The target was bifunctional 4-hydroxy-2-oxoglutarate aldolase/2-dehydro-3-deoxy-phosphogluconate aldolase from the Terrabacteria group: MSMDYFVEDVKKHRVVMIYRGLGPEECLAFTEVLKETGIRYFEVTLNTPGAMESIKLMKDRFGSEVSVGAGTVLTAEQVKEVADAGGAYIISPNMNEDVIKTTKQLGLYSIPGAFTPTEIVRACEVGADMVKVFPINVVGAEYIRQLRGPLEDIPFMATGGVKLDMVEGLFKAGTDAIGLGVHLLGKEWVETKNWDELQASAKRFLRAAGYTEGGLAL

The starting design was a three-helix minibinder of 63 residues: SLRERLAELERLREQFEARGGRYAPPVAYLEELEAIAREVLAEVGDDDERALEVFRERIRRRR

Folding the sequences together gives this model.
């Protein structure tokens, strides 16, 4: 599958849901609930205990129904572990050339973190499929708008503290997707596993992102 | 520990059972994992690293 197909599908789905601090059983349960809202892309952070097992269980349970990758990937060895677990994409907080190159050598998709134009352009030169612009909450949507002047064609995933009231502005400014921490759906609802409220919250984020499938906006 | 993970599986299964019919496939999947966990705990007699390793291996081989 070409890089354009992956990136286009991520843009279509708008949201990459980030599981930070959820164990394997929680990752399964949250995905059962959240996939019904239209969220297709999930990231399991590697600094979470049990992350590789979570990736493997999600791949086993959901197959192609969702797509799962890893976040907080800092080394080429971790890329190899994610590939073995069945992860499809590699997301990082930083721009590391060995991580990007190893990701592409293994046939996975690369979404490295970057903040400055130099880092963004270098990530693309090395092979990145999309760039995670991180941390976006520090600077807001105007930063994306300014980047879009000289960097018109690079796919962006705005990530870092993305609250509901930021989402529309980020997409209007030119982000192609957002990385969304699961706790931003509602910390209390995550902690109590209030599935109905979690679904309602995810739908509000998707609506703010302009997500439509078959013309359904909610 | 594997015992702790089994307890979490049981809690999640009960929540999904309470939500009814559309969650029957998730319930069935969780029951399968619970059964594997119980088999491993009975066979290994230990809920530390060995039990978790055997559990992970058995899940992998079921496909």
């Amino acid at each position: 599958m070409s890089m354009d197909y992956f990136v286009e599908d991520v843009k279509k789905h708008r949201v990459v849901m980030i599981y930070r601090g959820l164990g394997p059983e929680e990752c399964l349960a949250f995905t059962e609930v959240l996939k019904e809202t239209g969220i297709r892309y999930f990231e399991v952070t590697l600094n979470t205990p049990g992350a590789m097992e979570s990736i493997k269980l999600m791949k086993d349970r959901f197959g192609s129904e969702v797509s799962v990758g890893a976040g907080t990937v800092l080394t080429a060895e971790q890329v190899k572990e994610v590939a073995d677990a069945g992860g499809a994409y590699i997301i990082s907080p930083n721009m590391n050339e060995d991580v990007i190159k190893t990701t592409k050598q293994l046939g996975l998709y690369s979404i490295p973190g970057a903040f400055t134009p130099t880092e963004i352009v270098r990530a693309c030169e090395v092979g990145a499929d999309m760039v995670k612009v991180f941390p976006i909450n520090v600077v807001g949507a105007e930063y994306i708008r300014q980047l879009r002047g000289p960097l018109e064609d690079i796919p962006f995933m705005a990530t870092g503290g993305v609250k509901l009231d930021m989402v529309e502005g980020l997409f209007k400014a030119g982000t192609d997707a957002i990385g969304l921490g699961v706790h931003l759906l509602g910390k209390e609802w995550v902690e109590t596993k209030n599935w109905d409220e979690l679904q309602a919250s995810a739908k509000r984020f998707l609506r703010a992102a302009g997500y439509t499938e078959g013309g359904l906006a909610l | 520990s594997l015992r702790e993970r089994l307890a979490e599986l049981e809690r999640l299964r009960e929540q999904f059972e309470a939500r009814g019919g559309r969650y029957a496939p998730p319930v069935a999947y969780l029951e399968e994992l619970e059964a594997i966990a119980r088999e491993v705990l009975a066979e290994v007699g230990d809920d530390d690293e060995r039990a978790l390793e055997v559990f992970r291996e058995r899940i992998r081989r079921r496909r």

The site was mostly helical and rich in charge. The binder's first helix lay across target E25, A29 and W195, its second reached target E32, E36 and R61, and its third helix and tail followed the stretch from target E53 to D60. None of these binders was made or assayed, so all structures and outcomes are predictions.

The first variant changed L to P at position 12, F to Y at position 16 and R to D at position 63. It was predicted to destabilize the complex severely. In the starting design, binder L12 had rested against target E25, A29 and K193, binder F16 against target A29, E32, V33 and W195, and binder R63 had formed a salt bridge with target D60. The variant could not be placed reliably. Proline may have disrupted the first helix, tyrosine added a hydroxyl to a partly nonpolar contact, and aspartate could have repelled D60.

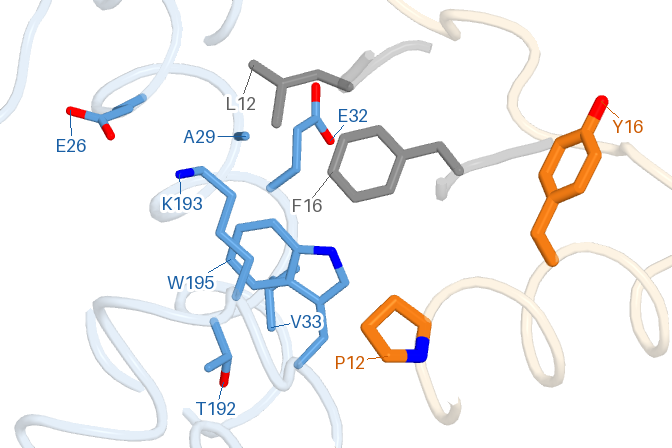
F to Y at position 16 and L to P at position 12 are overlaid on the starting pose, with old side chains in gray, new ones in orange and target residues, including A29, V33 and W195, in blue. Here and below, any dashes link polar atoms that lie close in one sampled model; some don't hold up in repeat predictions, and the text doesn't count them.

Changing L to I at position 12 and R to W at position 56 gave a large predicted loss against the starting design, which remained the incumbent. Binder R56, on the third helix, had paired with target E53, a salt bridge that tryptophan cannot make. Isoleucine kept position 12 nonpolar but altered its shape. No dependable pose emerged, and the two effects could not be separated.

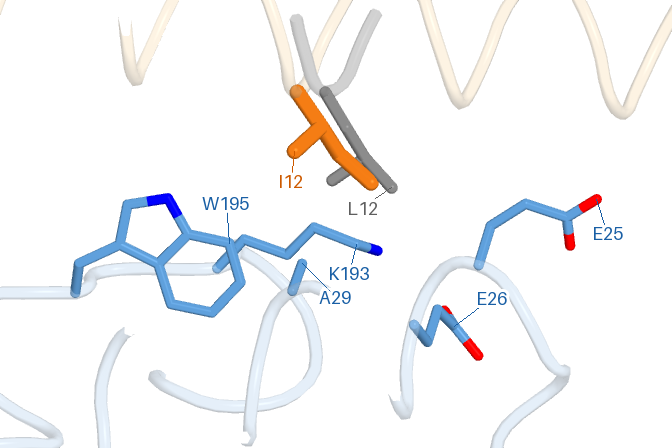
L to I at position 12 is shown with target E25, A29 and K193.

A variant with R to L at position 5 and R to N at position 56 was strongly disfavored by the calculation. Both arginines had formed salt bridges with target E53, and binder R5 had also paired with target E25 and leaned on P24. The new contacts were uncertain, but removing two positive charges from this acidic patch was a plausible cause.

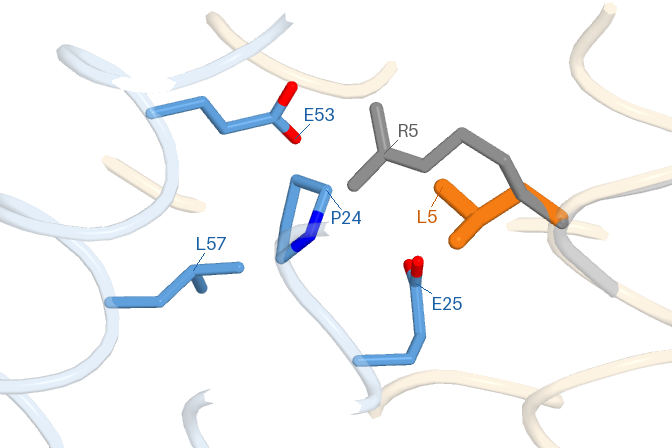
R to L at position 5 is overlaid on the incumbent's pose near target P24, E25 and E53.

Next came E to H at position 8 and L to H at position 9, which together were expected to hurt badly. Both original residues had pressed on target E25 from the first helix, and binder E8 had formed a salt bridge with target K193 despite lying near the like-charged E26. The calculation found no convincing placement. Any relief of repulsion may have been outweighed by giving up that bridge and the leucine's packing.

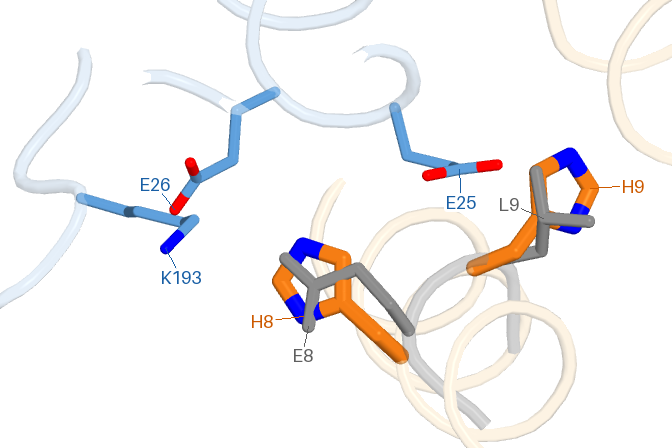
E to H at position 8 and L to H at position 9 are overlaid on the incumbent's pose beside target E25, E26 and K193.

The variant combining L to K at position 12, R to F at position 19 and Y to W at position 23 was expected to be a much weaker binder. Binder R19 had lain against target W195 while pairing with D196, whereas binder Y23 had only grazed target V33 and Q199. With no trustworthy new pose, the likely costs were a charge introduced beside target A29 and the loss of D196's partner.

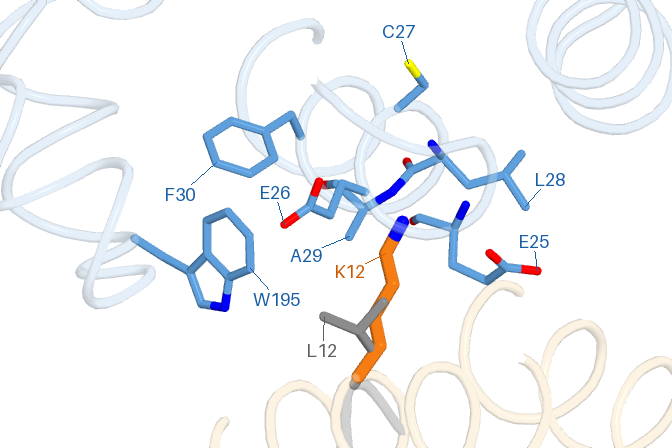
L to K at position 12 is overlaid on the incumbent's pose near target E25, A29 and W195.

Editing R to E at position 5 and R to L at position 19 produced a steep predicted loss. The binding geometry was unresolved, but in the old pose the glutamate would have faced target E25 and E53, inviting repulsion. Leucine might still have covered target W195, though it could not replace the salt bridge to D196.

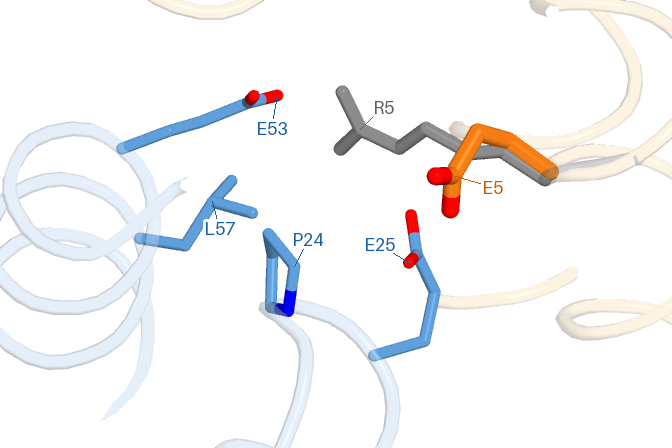
R to E at position 5 is overlaid on the incumbent's pose beside target P24, E25 and E53.

The variant with P to E at position 25 and R to M at position 60 was predicted to stabilize the complex. Binder R60 had touched target K56 alone, while M60 lay against target M52, E53 and K56. A flexible, uncharged side chain probably suited the space beside a lysine better than another positive charge. Binder R62 also gained a backbone hydrogen bond to target K56. Binder E25, like the proline, only brushed target R61, so the contacts pointed toward methionine, although neither edit was tried alone. Both were carried into the new incumbent.

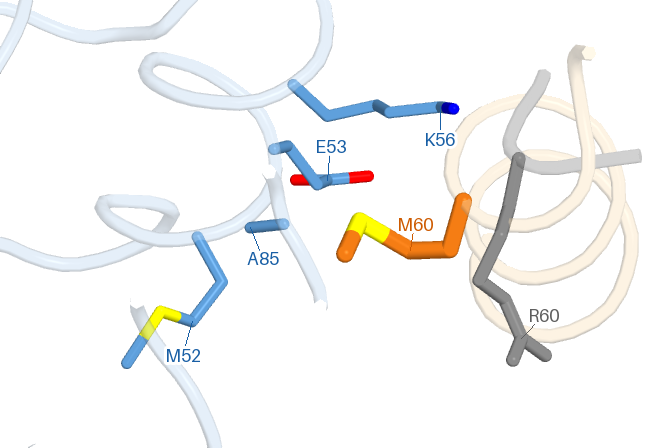
R to M at position 60 is shown with target M52, E53 and K56, with the earlier binder overlaid on the variant's pose.

Changing E to F at position 8 and E to D at position 25 was heavily disfavored. No reliable pose was obtained. Phenylalanine, like histidine earlier, removed the acidic partner of target K193, which may explain the loss. Binder E25 had made little contact, but shortening it could have affected the second helix.

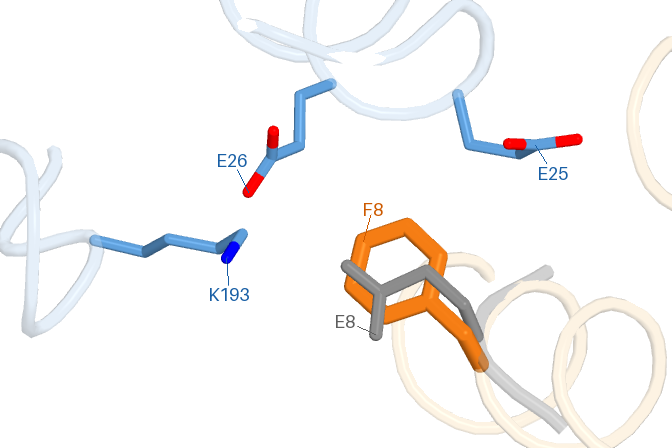
E to F at position 8 is overlaid on the incumbent's pose near target E25, E26 and K193.

The next variant carried Y to W at position 29, L to V at position 33 and R to D at position 62, and was predicted to destabilize the complex greatly. Binder Y29 had nestled among target L28, L57, D60 and R61, hydrogen bonding to D60. Binder L33 had met target L57, and binder R62 had formed a salt bridge with target D60. The variant's placement was doubtful. Tryptophan may have fitted poorly, valine may have fallen short, and aspartate would have set one acid against another.

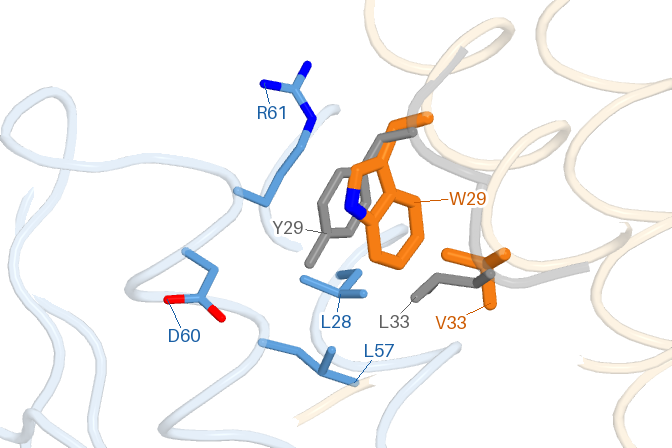
Y to W at position 29 and L to V at position 33 are shown with target L28, L57, D60 and R61.

With R to Y at position 22 and E to G at position 25, predicted binding was essentially unchanged. Binder R22's salt bridge to target E36 gave way to a hydrogen bond and packing from the tyrosine, apparently a fair exchange. Glycine, like glutamate, had only marginal contact with target R61. Neither edit was kept.

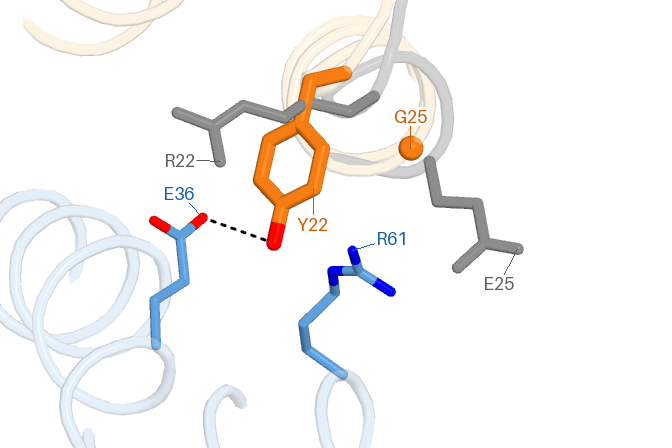
R to Y at position 22 and E to G at position 25 are shown with target E36 and R61.

The pair E to A at position 8 and Y to K at position 23 was expected to hurt substantially. In this incumbent, binder Y23 had rested on target E36 and hydrogen bonded to it. Lysine might have paired with that acid, but there was no credible pose to show it. Alanine could not bridge to target K193, a possible cost shared with the earlier edits at position 8.

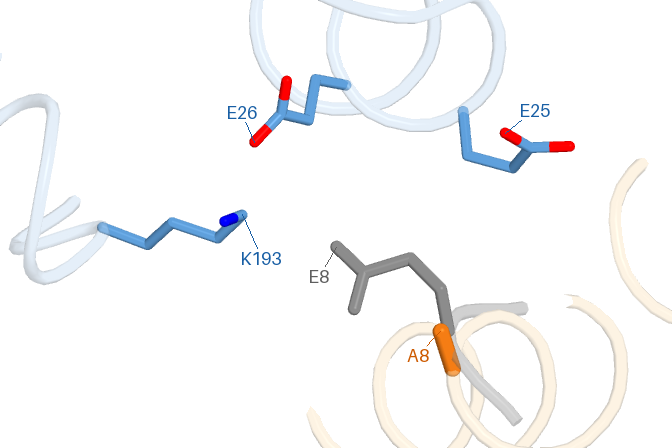
E to A at position 8 is overlaid on the incumbent's pose beside target E25, E26 and K193.

Combining L to I at position 33, R to S at position 56 and R to Y at position 63 brought a large predicted loss. The original residues had contacted target L57, E53 and D60, respectively, and their replacements could not be located with confidence. Taking two arginines away from target acids seemed a likely cause, though the reshaped side chain at position 33 may have contributed.

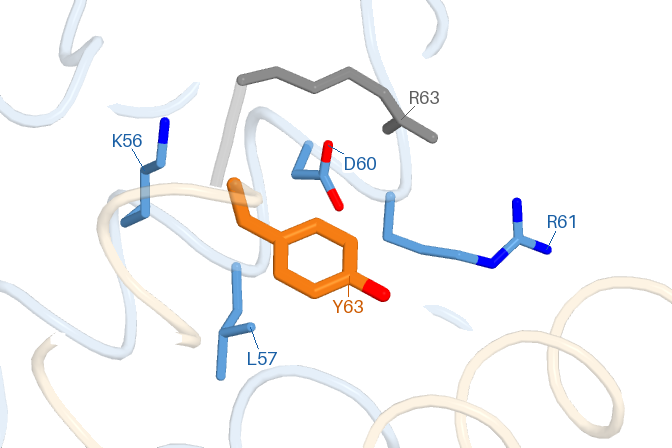
R to Y at position 63 is overlaid on the incumbent's pose near target K56, D60 and R61.

A variant with R to A at position 5, R to K at position 19 and R to M at position 63 was expected to be a far weaker binder. It adopted a different pose, with binder A5 on target V138, binder K19 on target N47 and binder M63 just reaching target T118. Losing the charged partners of target E25, E53 and D60 may have released it from the original site.

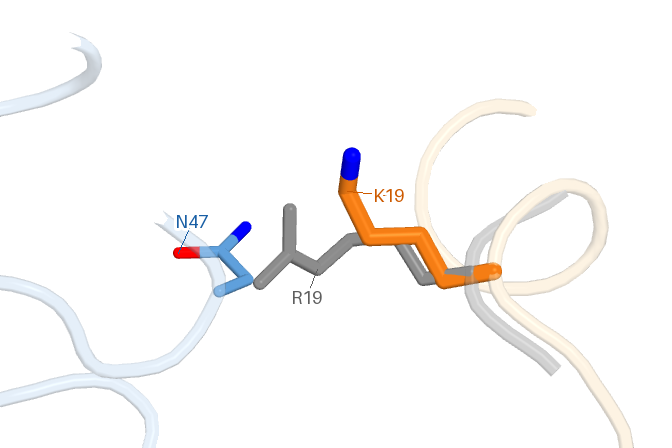
R to K at position 19 is shown with target N47, with the incumbent overlaid on the variant's pose.

Pairing R to K at position 19 with P to S at position 26 was favored by the calculation. Lysine preserved the contact with target W195 and the salt bridge to D196, suggesting that the preceding loss owed more to the other edits. Serine lay against target E32, as proline had, and the neighboring binder E25 gained a salt bridge to target R61. Removing proline may have let the second helix settle differently, though its share was not isolated. This variant became the incumbent.

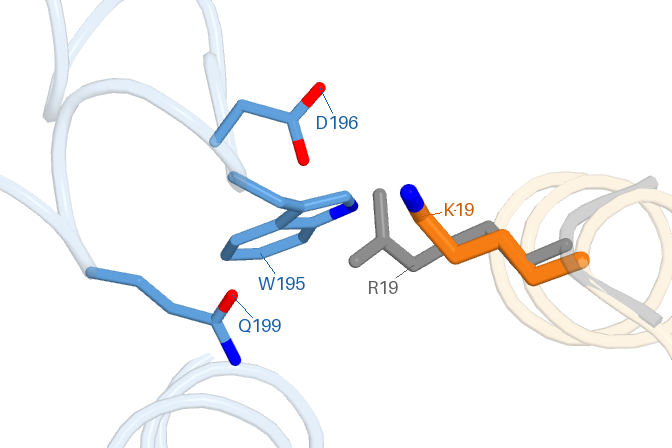
R to K at position 19 is shown with target W195, D196 and Q199.

Editing L to I at position 12, V to I at position 54 and F to Y at position 55 gave a predicted gain. Binder I12 kept the leucine's contacts with target E25 and A29, position 54 still had no lasting contact, and binder Y55 skimmed target E53 as well as E25. Elsewhere, binder R5 picked up packing on target P24, binder F16 did so on target W195, and binder S26 gained a hydrogen bond to target R61, while binder Y23 lost its hydrogen bond to target E36. The edited residues' own contacts did not explain the gain. All three edits were kept, and the tolerance of I12 here suggested that tryptophan at position 56 had driven the earlier loss.

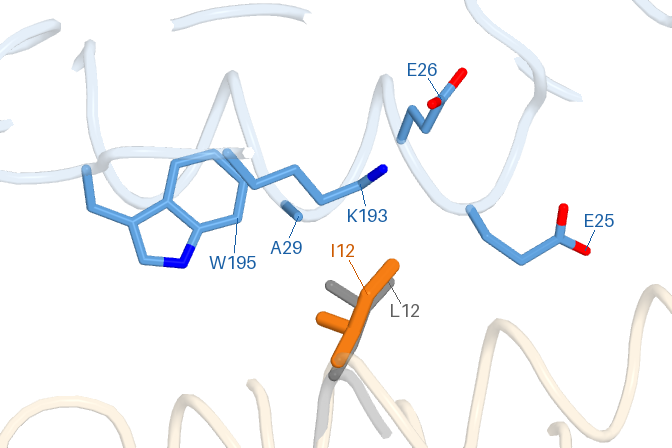
L to I at position 12 is shown among target E25, A29, K193 and W195.

That variant was the best overall, with a confidently modelled interface and a large predicted gain over the start: SLRERLAELERIREQFEAKGGRYAESVAYLEELEAIAREVLAEVGDDDERALEIYRERIMRRR

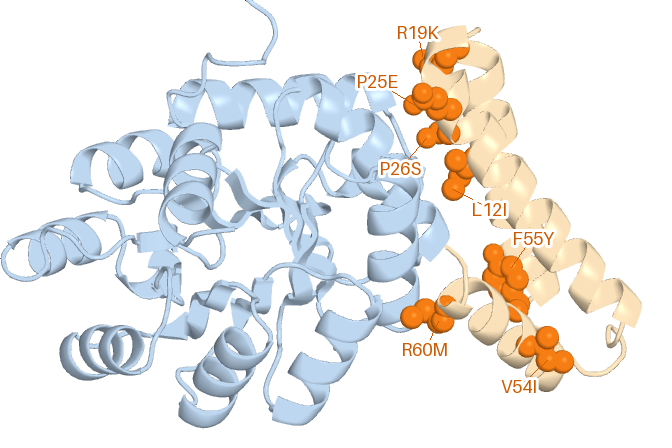
The final complex is shown with the target in pale blue, the binder in pale orange and side chains that differ from the start as orange spheres.

The predictions favored a binder that met this target's acids with positive side chains: binder R5 at target E25 and E53, R56 at target E53, K19 at target D196 and R62 at target D60. Acidic binder E8 and E25 complemented target K193 and R61. Between these charges, the favored packing came from leucine or isoleucine at position 12, aromatic F16 and Y29, nonpolar L33 and I59 against target L57, and methionine at position 60. A small hydrogen-bonding serine suited position 26, and position 22 appeared to accept arginine or tyrosine opposite target E36.

The calculation disfavored variants that removed the charge at binder positions 5, 8, 19 or 56, replaced the tail arginines, put proline or lysine at position 12, or enlarged the aromatics at positions 16 and 29. Every variant carried several edits, so these preferences for individual positions remain inferences.